# A minibinder for the sheet of a DUF3168 protein

A tyrosine lies on the face of a beta sheet in the target, a DUF3168 domain-containing protein from Actinoplanes, with small residues and acidic side chains nearby. The starting design, an 82-residue minibinder, pairs its second strand with the edge of this sheet and lays its third helix across the tyrosine. All structures and binding outcomes here are computed predictions, with no laboratory measurement behind them.

Target sequence: MITEHAAPVLAALRGIANPALTVSDGPADPQNPPDLPYVVPYISIDVPDAVSFEEAYDKVTCTIAVHSVAGNSDAVRRVADRVLAALLGLRPVIPGRDCSRIRRVDGQPPDWDRSTGRLLVWQVDVFEYETLPG

Starting binder: QKDFPFPVLIIKKGGKVMEFAFPSAEFEEMRKILKEVFGDDDLDFEEIIKKLNEISERLSPYARNILRAFILILRRIYRRRQ

Here is the predicted structure of the unmutated complex.
Amino acid sequence: MITEHAAPVLAALRGIANPALTVSDGPADPQNPPDLPYVVPYISIDVPDAVSFEEAYDKVTCTIAVHSVAGNSDAVRRVADRVLAALLGLRPVIPGRDCSRIRRVDGQPPDWDRSTGRLLVWQVDVFEYETLPG
Amino acid sequence: QKDFPFPVLIIKKGGKVMEFAFPSAEFEEMRKILKEVFGDDDLDFEEIIKKLNEISERLSPYARNILRAFILILRRIYRRRQ
């Protein structure tokens, strides 16, 4: 169920162009990290109380956290603005479900990391949409 | 449509089911932390958040940022349930 909800979000992020924006699952090796800038999505679904997966699909809420990662504060803000432009107001298409438009619901201010020998600046924005059987 | 490479973690707590598509980097470290914290049936949701925040202070910068993003998602889920 989560793969169906995550797919349109990943497609929207991967569709960012002019220039393309790297969608990464983060550095697996700190000595060979992704080129800056990049984004790392975290995607979750939440289903109603006391219902099995097969029976719990009346209403599904999908929550997306996106890390924007860049080499300085100006760059990270520009990446985050591109993420916002790609997701905000988008109505995902999922076969068999009515989807709301994606909205921004939370975020954290930039934070710094120098532990890899270069400056990384991280910004988190949190988005959300709901689905119902359609 | 490309492959979906993200590993999936399913957490059940208090009759609720949550599914997470995690970045593959740090997945095993995060899986261990989350299984331990959510496996403690005595903790309510606010106690889980508090414990996750305490753990995050001891992590490497990459792992801490990942856990902080997860905590934001959890707080959002919790607020919806109220």
């Amino acid at each position: 169920m989560i793969t169906e909800h995550a797919a349109p979000v990943l497609a929207a992020l991967r569709g960012i162009a002019n220039p393309a924006l790297t969608v990464s699952d983060g550095p697996a090796d700190p000595q060979n990290p992704p080129d800056l800038p990049y984004v790392v999505p975290y995607i979750s679904i939440d289903v109603p109380d006391a219902v099995s997966f097969e029976e719990a699909y009346d209403k599904v809420t999908c929550t997306i956290a996106v890390h924007s990662v860049a080499g300085n504060s100006d760059a990270v803000r520009r990446v985050a603005d591109r993420v916002l432009a790609a997701l905000l107001g988008l109505r995902p298409v999922i076969p068999g479900r009515d989807c709301s438009r994606i909205r921004r619901v939370d975020g954290q201010p930039p934070d710094w990391d120098r532990s890899t020998g270069r400056l990384l600046v991280w910004q988190v924005d949190v988005f959300e949409y709901e689905t119902l059987p359609g | 449509q490309k492959d979906f490479p993200f590993p999936v973690l399913i957490i059940k707590k208090g009759g609720k089911v949550m599914e997470f598509a995690f970045p593959s980097a740090e997945f095993e470290e995060m899986r261990k932390i989350l299984k331990e914290v959510f496996g403690d049936d005595d903790l309510d949701f606010e106690e889980i958040i508090k414990k996750l925040n305490e753990i995050s202070e001891r992590l490497s910068p990459y792992a801490r940022n990942i856990l902080r993003a997860f905590i934001l998602i959890l707080r959002r889920i919790y607020r919806r349930r109220q």

Every substitution is in the binder, and each candidate is compared with its parent, the best design up to that point.

## The paired strand and the crossing helix

Problem: What follows from methionine in place of Ala21 in the strand, with asparagine in place of Pro61 and phenylalanine in place of Ile66 in the helix?

Solution: Predicted affinity is about the same, and the parent stays. Met21 adds contact with target Ala6, Asn61 hydrogen-bonds to target Asp113 but leaves Ser115, and Phe66 still meets target Tyr42. The extra contacts bring no evident net benefit.

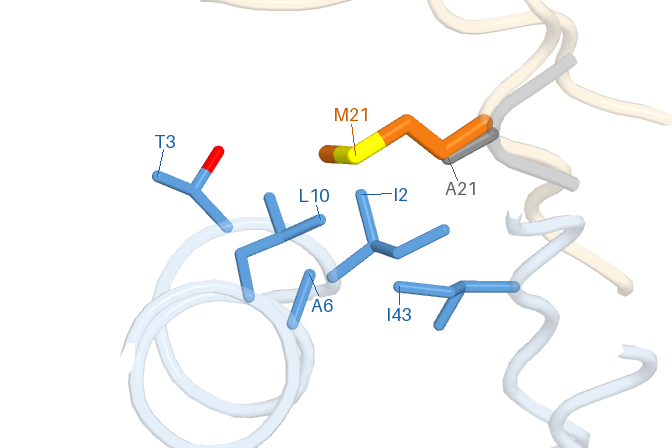
Methionine in place of Ala21 near target Ile2, Ala6 and Ile43, with the old side chain gray, the new one orange and target residues blue. Dashes in these pictures mark polar contacts in a single prediction; the text counts only contacts that most of the models share.

Problem: How does the binder fare with glutamate in place of Ala21, proline in place of Ala25 and phenylalanine in place of Ile73?

Solution: It is expected to be a far weaker binder, and no reliable complex emerges. Glutamate may suit target Ile2 and Ile43 poorly, proline may disturb the backbone bond to target Asp25, and phenylalanine may crowd target Tyr42. The three cannot be separated.

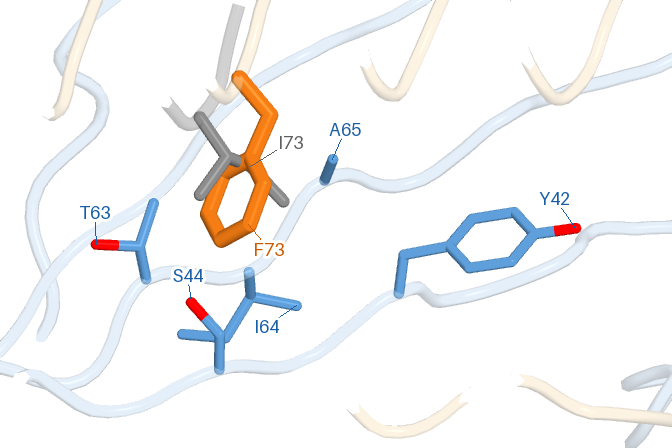
Phenylalanine in place of Ile73, with target Tyr42, Thr63 and Ala65.

Problem: What about histidine in place of Pro61 and glutamine in place of Ile73, both in the helix?

Solution: The predicted effect is negative. His61 hydrogen-bonds to target Asp113, and Gln73 to target Ser44 and the backbone of Tyr42 and Thr63. These bonds may not repay burying a polar amide where isoleucine packs against target Tyr42, Thr63 and Ala65, though histidine could share the blame.

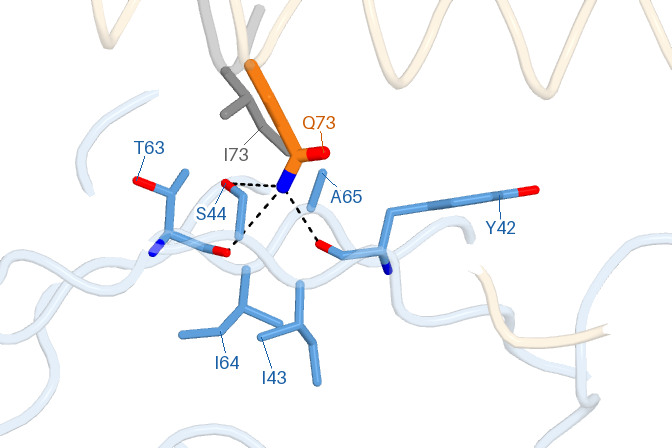
Glutamine in place of Ile73, with target Tyr42, Ser44, Thr63 and Ala65.

Problem: Does threonine in place of Val17, in the strand, matter?

Solution: Predicted affinity is essentially unchanged, so valine stays. Both residues bond to target Val47 through the backbone, which probably explains why a similarly shaped side chain is tolerated.

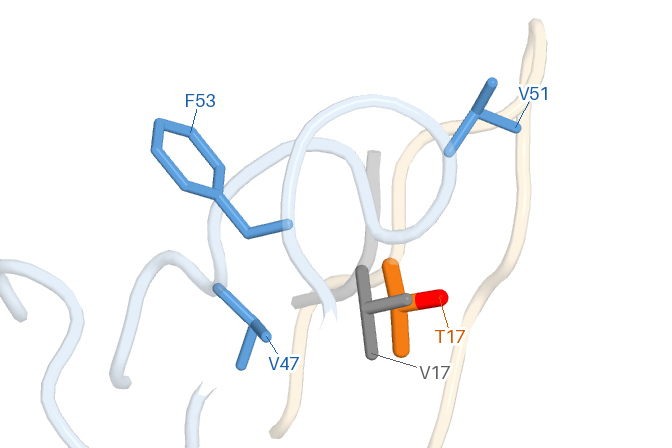
Threonine in place of Val17, near target Val47.

Problem: What happens with glutamine in place of Asp3 in a loop, plus threonine in place of Asn65 and tyrosine in place of Arg76 in the helix?

Solution: Predicted affinity is lower. Position 3 makes no lasting contact either way, and position 65 moves from target Trp122 to Pro27. Tyr76 still meets target Val105, but its link to Glu128 is a hydrogen bond instead of a salt bridge, a plausible cost.

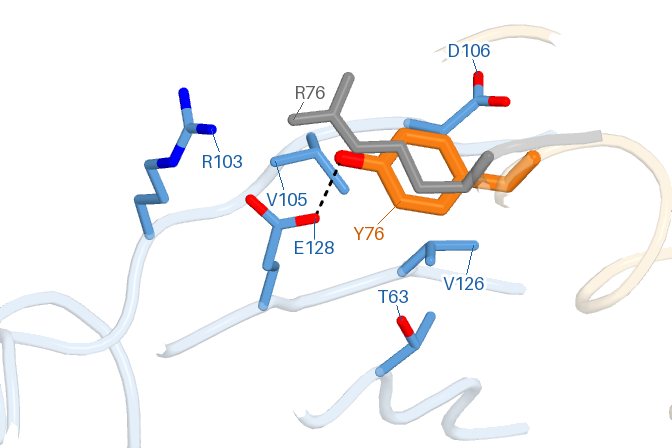
Tyrosine in place of Arg76, with target Arg103, Val105 and Glu128.

Problem: What comes of proline in place of Ile10, in the first strand, and methionine in place of Ile73?

Solution: A weaker binder is expected. Met73 keeps isoleucine's partners and adds target Ile43 and Ser44, so its contacts do not explain the decline. Position 10 has no lasting target contact, but proline there may disrupt the binder's own sheet.

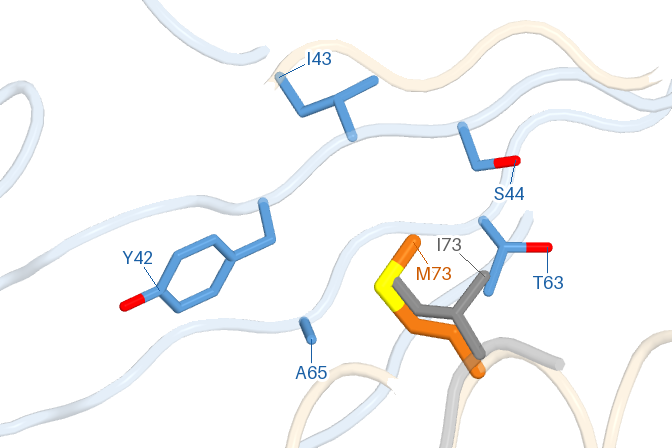
Methionine in place of Ile73, with target Tyr42, Ile43, Ser44, Thr63 and Ala65.

## The strand beside target Asp46

Problem: What does arginine in place of Lys16, in the paired strand, do?

Solution: Predicted affinity is higher, and this candidate becomes the parent. Lysine only grazes target Val47, whereas arginine forms a salt bridge with target Asp46 and lies against Val47 and Pro48. Its longer reach and flat end may fit this edge better.

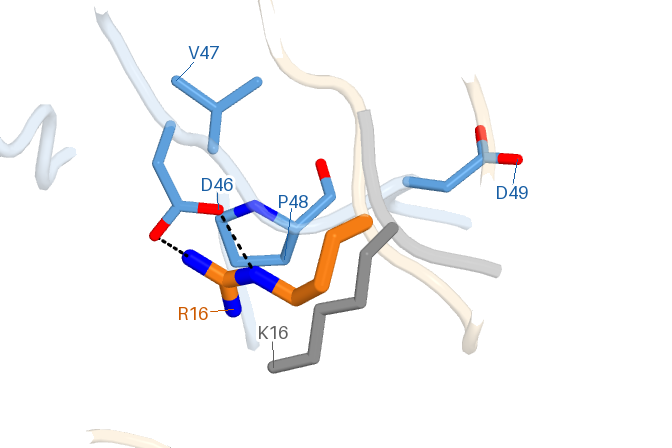
Arginine in place of Lys16, with target Asp46, Val47 and Pro48.

Problem: And with histidine in place of Gln1, at the binder's tip, and aspartate in place of Arg16?

Solution: The predicted effect is roughly neutral, and the parent is kept. Position 1 still just brushes target Thr3. Asp16 gives up arginine's contacts but hydrogen-bonds to the backbone of target Asp49, suggesting that a positive charge here is not essential.

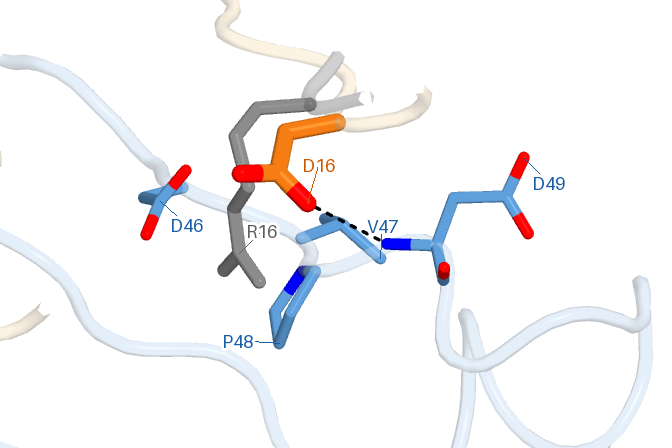
Aspartate in place of Arg16, with target Asp46 and Asp49.

## The face of the sheet

Problem: How does glutamate in place of Ile73, in the helix, fare alone?

Solution: Predicted affinity is far lower, and the binder finds no dependable placement. Isoleucine covers target Tyr42, Thr63 and Ala65, none of which can balance a buried negative charge. This lone substitution strongly suggests that the patch prefers a nonpolar partner.

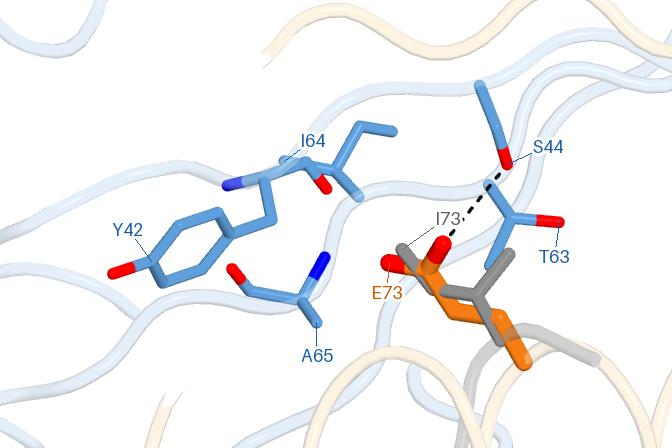
Glutamate in place of Ile73, with target Tyr42, Thr63 and Ala65.

Problem: What results from glutamine in place of Ala69 and glutamate in place of Arg76, along the same helix?

Solution: The predicted effect is strongly negative, with no trustworthy bound structure. Ala69 rests on target Tyr42, where glutamine may lack room. Glutamate removes the salt bridge to target Glu128 and may repel that residue. Either could be responsible.

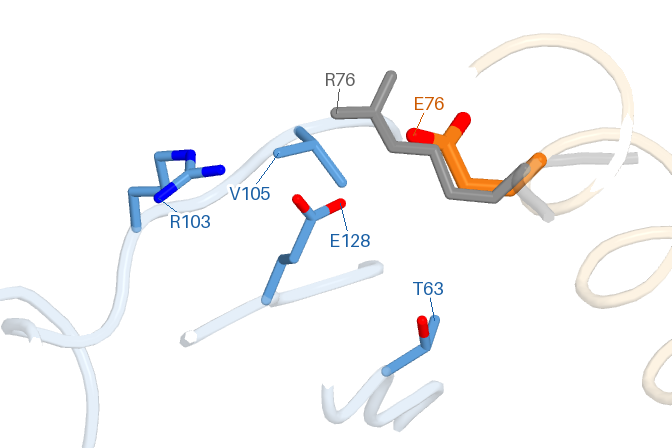
Glutamate in place of Arg76, with target Arg103, Val105 and Glu128.

Problem: What is the effect of glutamine in place of Phe20 in the strand and tyrosine in place of Asn65 in the helix?

Solution: This candidate is expected to be a much weaker binder. Gln20 swaps packing on target Ser44 for a hydrogen bond, while Tyr65 keeps target Trp122 and adds His67. Contacts with target Val40, Ile43 and Val47 fall away elsewhere, so losing the phenylalanine ring may unsettle the strand, although tyrosine could also contribute.

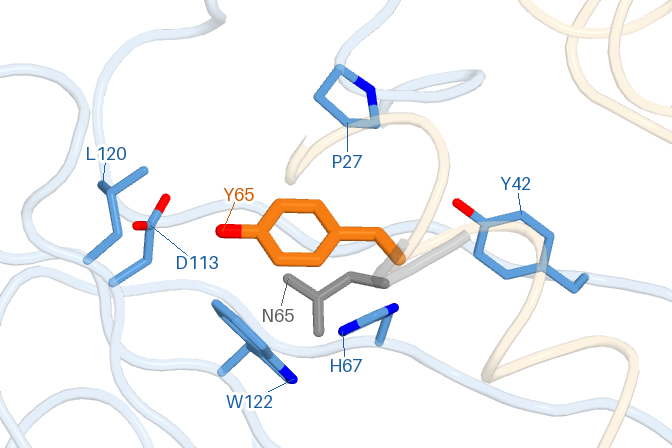
Tyrosine in place of Asn65, with target His67 and Trp122.

## The sheet edge and the helix alongside

Problem: What changes with threonine in place of Glu19 in the strand and glutamine in place of Asn65 in the helix?

Solution: A stronger binder is expected, and both substitutions are carried forward. Thr19 keeps the contacts with target Ile2 and Ile45, and Gln65 keeps target Trp122. Other contacts shift both ways, leaving no clear explanation. Threonine favors strands and removes a charge beside two isoleucines, which may help, but neither substitution is tested alone.

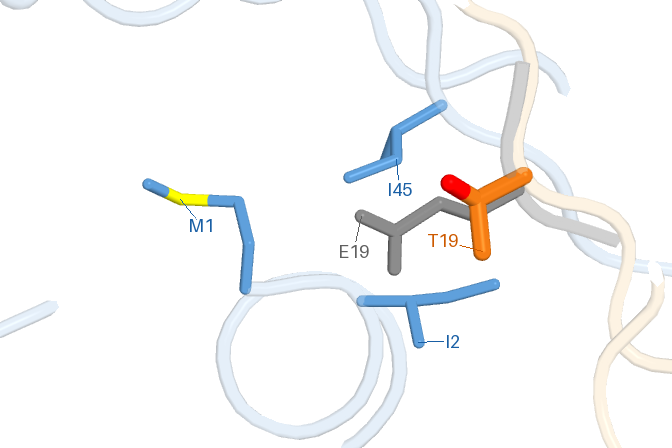
Threonine in place of Glu19, with target Ile2 and Ile45.

Problem: What does methionine in place of Ile77, late in the helix, bring?

Solution: Predicted affinity is lower. Isoleucine sits against target Asp46, while methionine only skims Ser44, Ile45 and Asp46. The branched, less flexible side chain seems to fill this spot better.

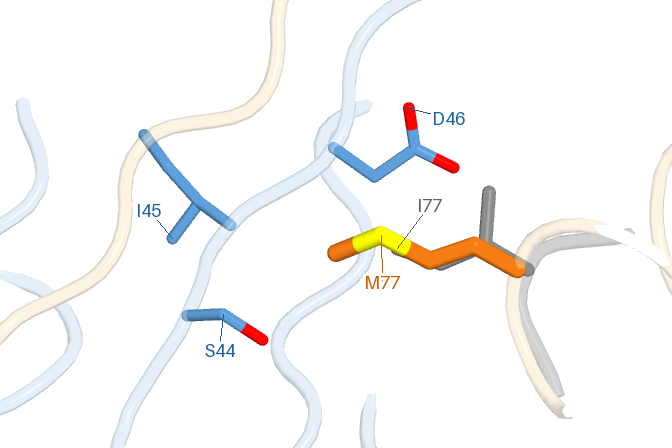
Methionine in place of Ile77, with target Ser44, Ile45 and Asp46.

Problem: What about methionine in place of Arg16 in the strand and tyrosine in place of Arg75 in the helix?

Solution: Predicted affinity hardly moves, and the parent stands. Met16 touches target Asp46 without a salt bridge, and position 75 loses its faint contact with target Gln108. Again, the charge at 16 looks dispensable.

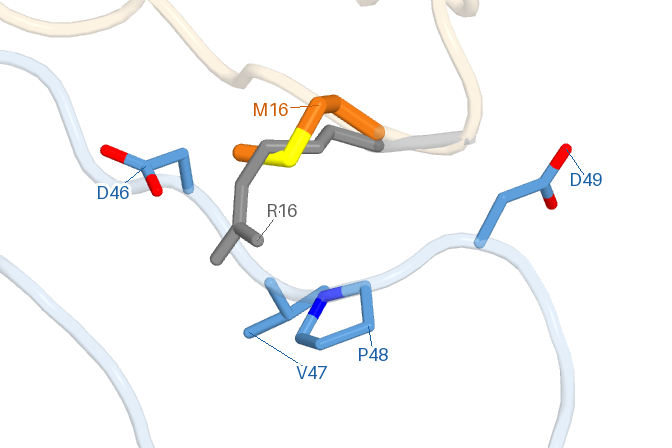
Methionine in place of Arg16, with target Asp46 and Pro48.

## The target's Asp25 loop and the helix contacts

Problem: What follows from leucine in place of Phe6 in a loop, with glutamine in place of Tyr62 and isoleucine in place of Leu72 in the helix?

Solution: The predicted effect is positive, and all three pass into the new parent. Leu6 keeps target Asp25 but leaves Gly26. Gln62 shifts from target Ala28 to Pro27 while keeping Pro30, and binder Gln65 also reaches Pro27. Ile72 retains target Val124 but loses Gln108 and Val126. A better fit against the proline-rich loop is possible, though the contacts single out no cause.

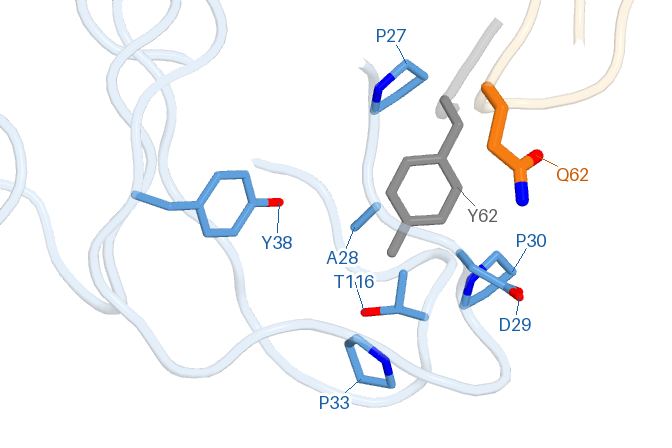
Glutamine in place of Tyr62, with target Pro27, Ala28 and Pro30.

Problem: How does the design respond to tryptophan in place of Leu6, alanine in place of Ile66 and glutamine in place of Arg76?

Solution: Predicted affinity is much lower. Trp6 still meets target Asp25, but Ala66 loses target Pro27 and scarcely reaches Tyr42. Gln76 reduces the salt bridge with target Glu128 to a hydrogen bond. Lost packing and lost charge pairing may both contribute.

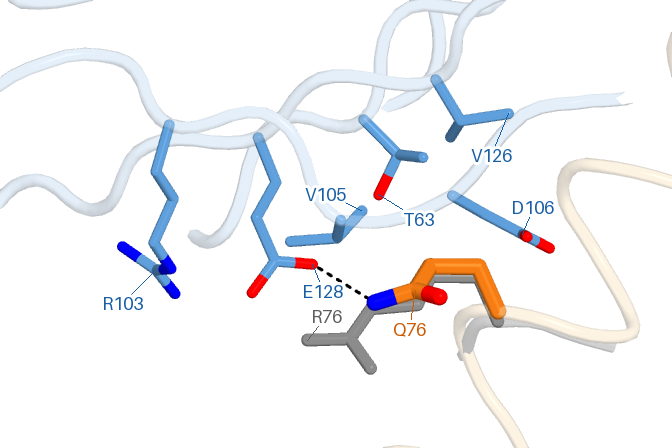
Glutamine in place of Arg76, with target Thr63, Val105 and Glu128.

## The whole interface

The best design carries Leu6, Arg16, Thr19, Gln62, Gln65 and Ile72. It is expected to be a far stronger binder than the starting design, and its interface is modelled with confidence.

Best design: QKDFPLPVLIIKKGGRVMTFAFPSAEFEEMRKILKEVFGDDDLDFEEIIKKLNEISERLSPQARQILRAFIIILRRIYRRRQ

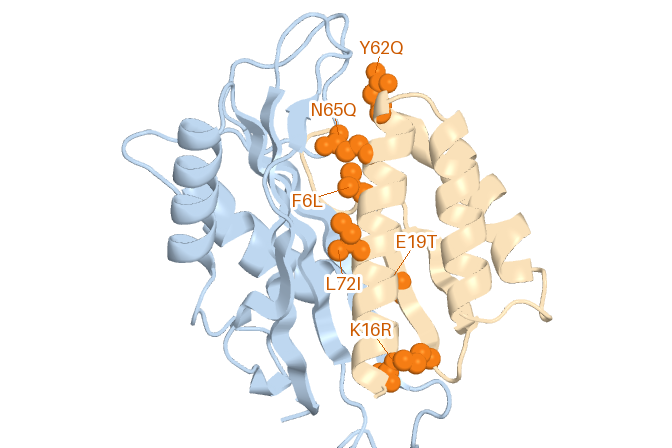
The final complex, with the target pale blue, the binder pale orange and side chains that differ from the start as orange spheres.

The predictions favor a binder strand whose positions 17, 19 and 21 pair through the backbone with target Val47, Ile45 and Ile43. Phe20 appears worth keeping, and threonine suits 19. Arginine is preferred to lysine at 16, although other side chains can serve.

Over the sheet, the models favor nonpolar helix residues: a sizable one at 66 and alanine at 69 on target Tyr42, isoleucine at 73 over Tyr42, Thr63 and Ala65, and isoleucine at 77 beside Asp46. Glutamines at binder 62 and 65 fit alongside target Pro27.

The acidic rim is met by binder Arg76 and Arg80 at target Glu128, with Arg80 also pairing with Asp46 and Arg79 with Asp106. Every candidate replacing Arg76 has lower predicted affinity, though each carries other substitutions too.

The predictions argue most directly against glutamate at 73 and methionine at 77. With less certainty, they disfavor shrinking 66, enlarging 69 and putting proline into the binder's sheet. Extra contacts or hydrogen bonds alone do not ensure a better prediction.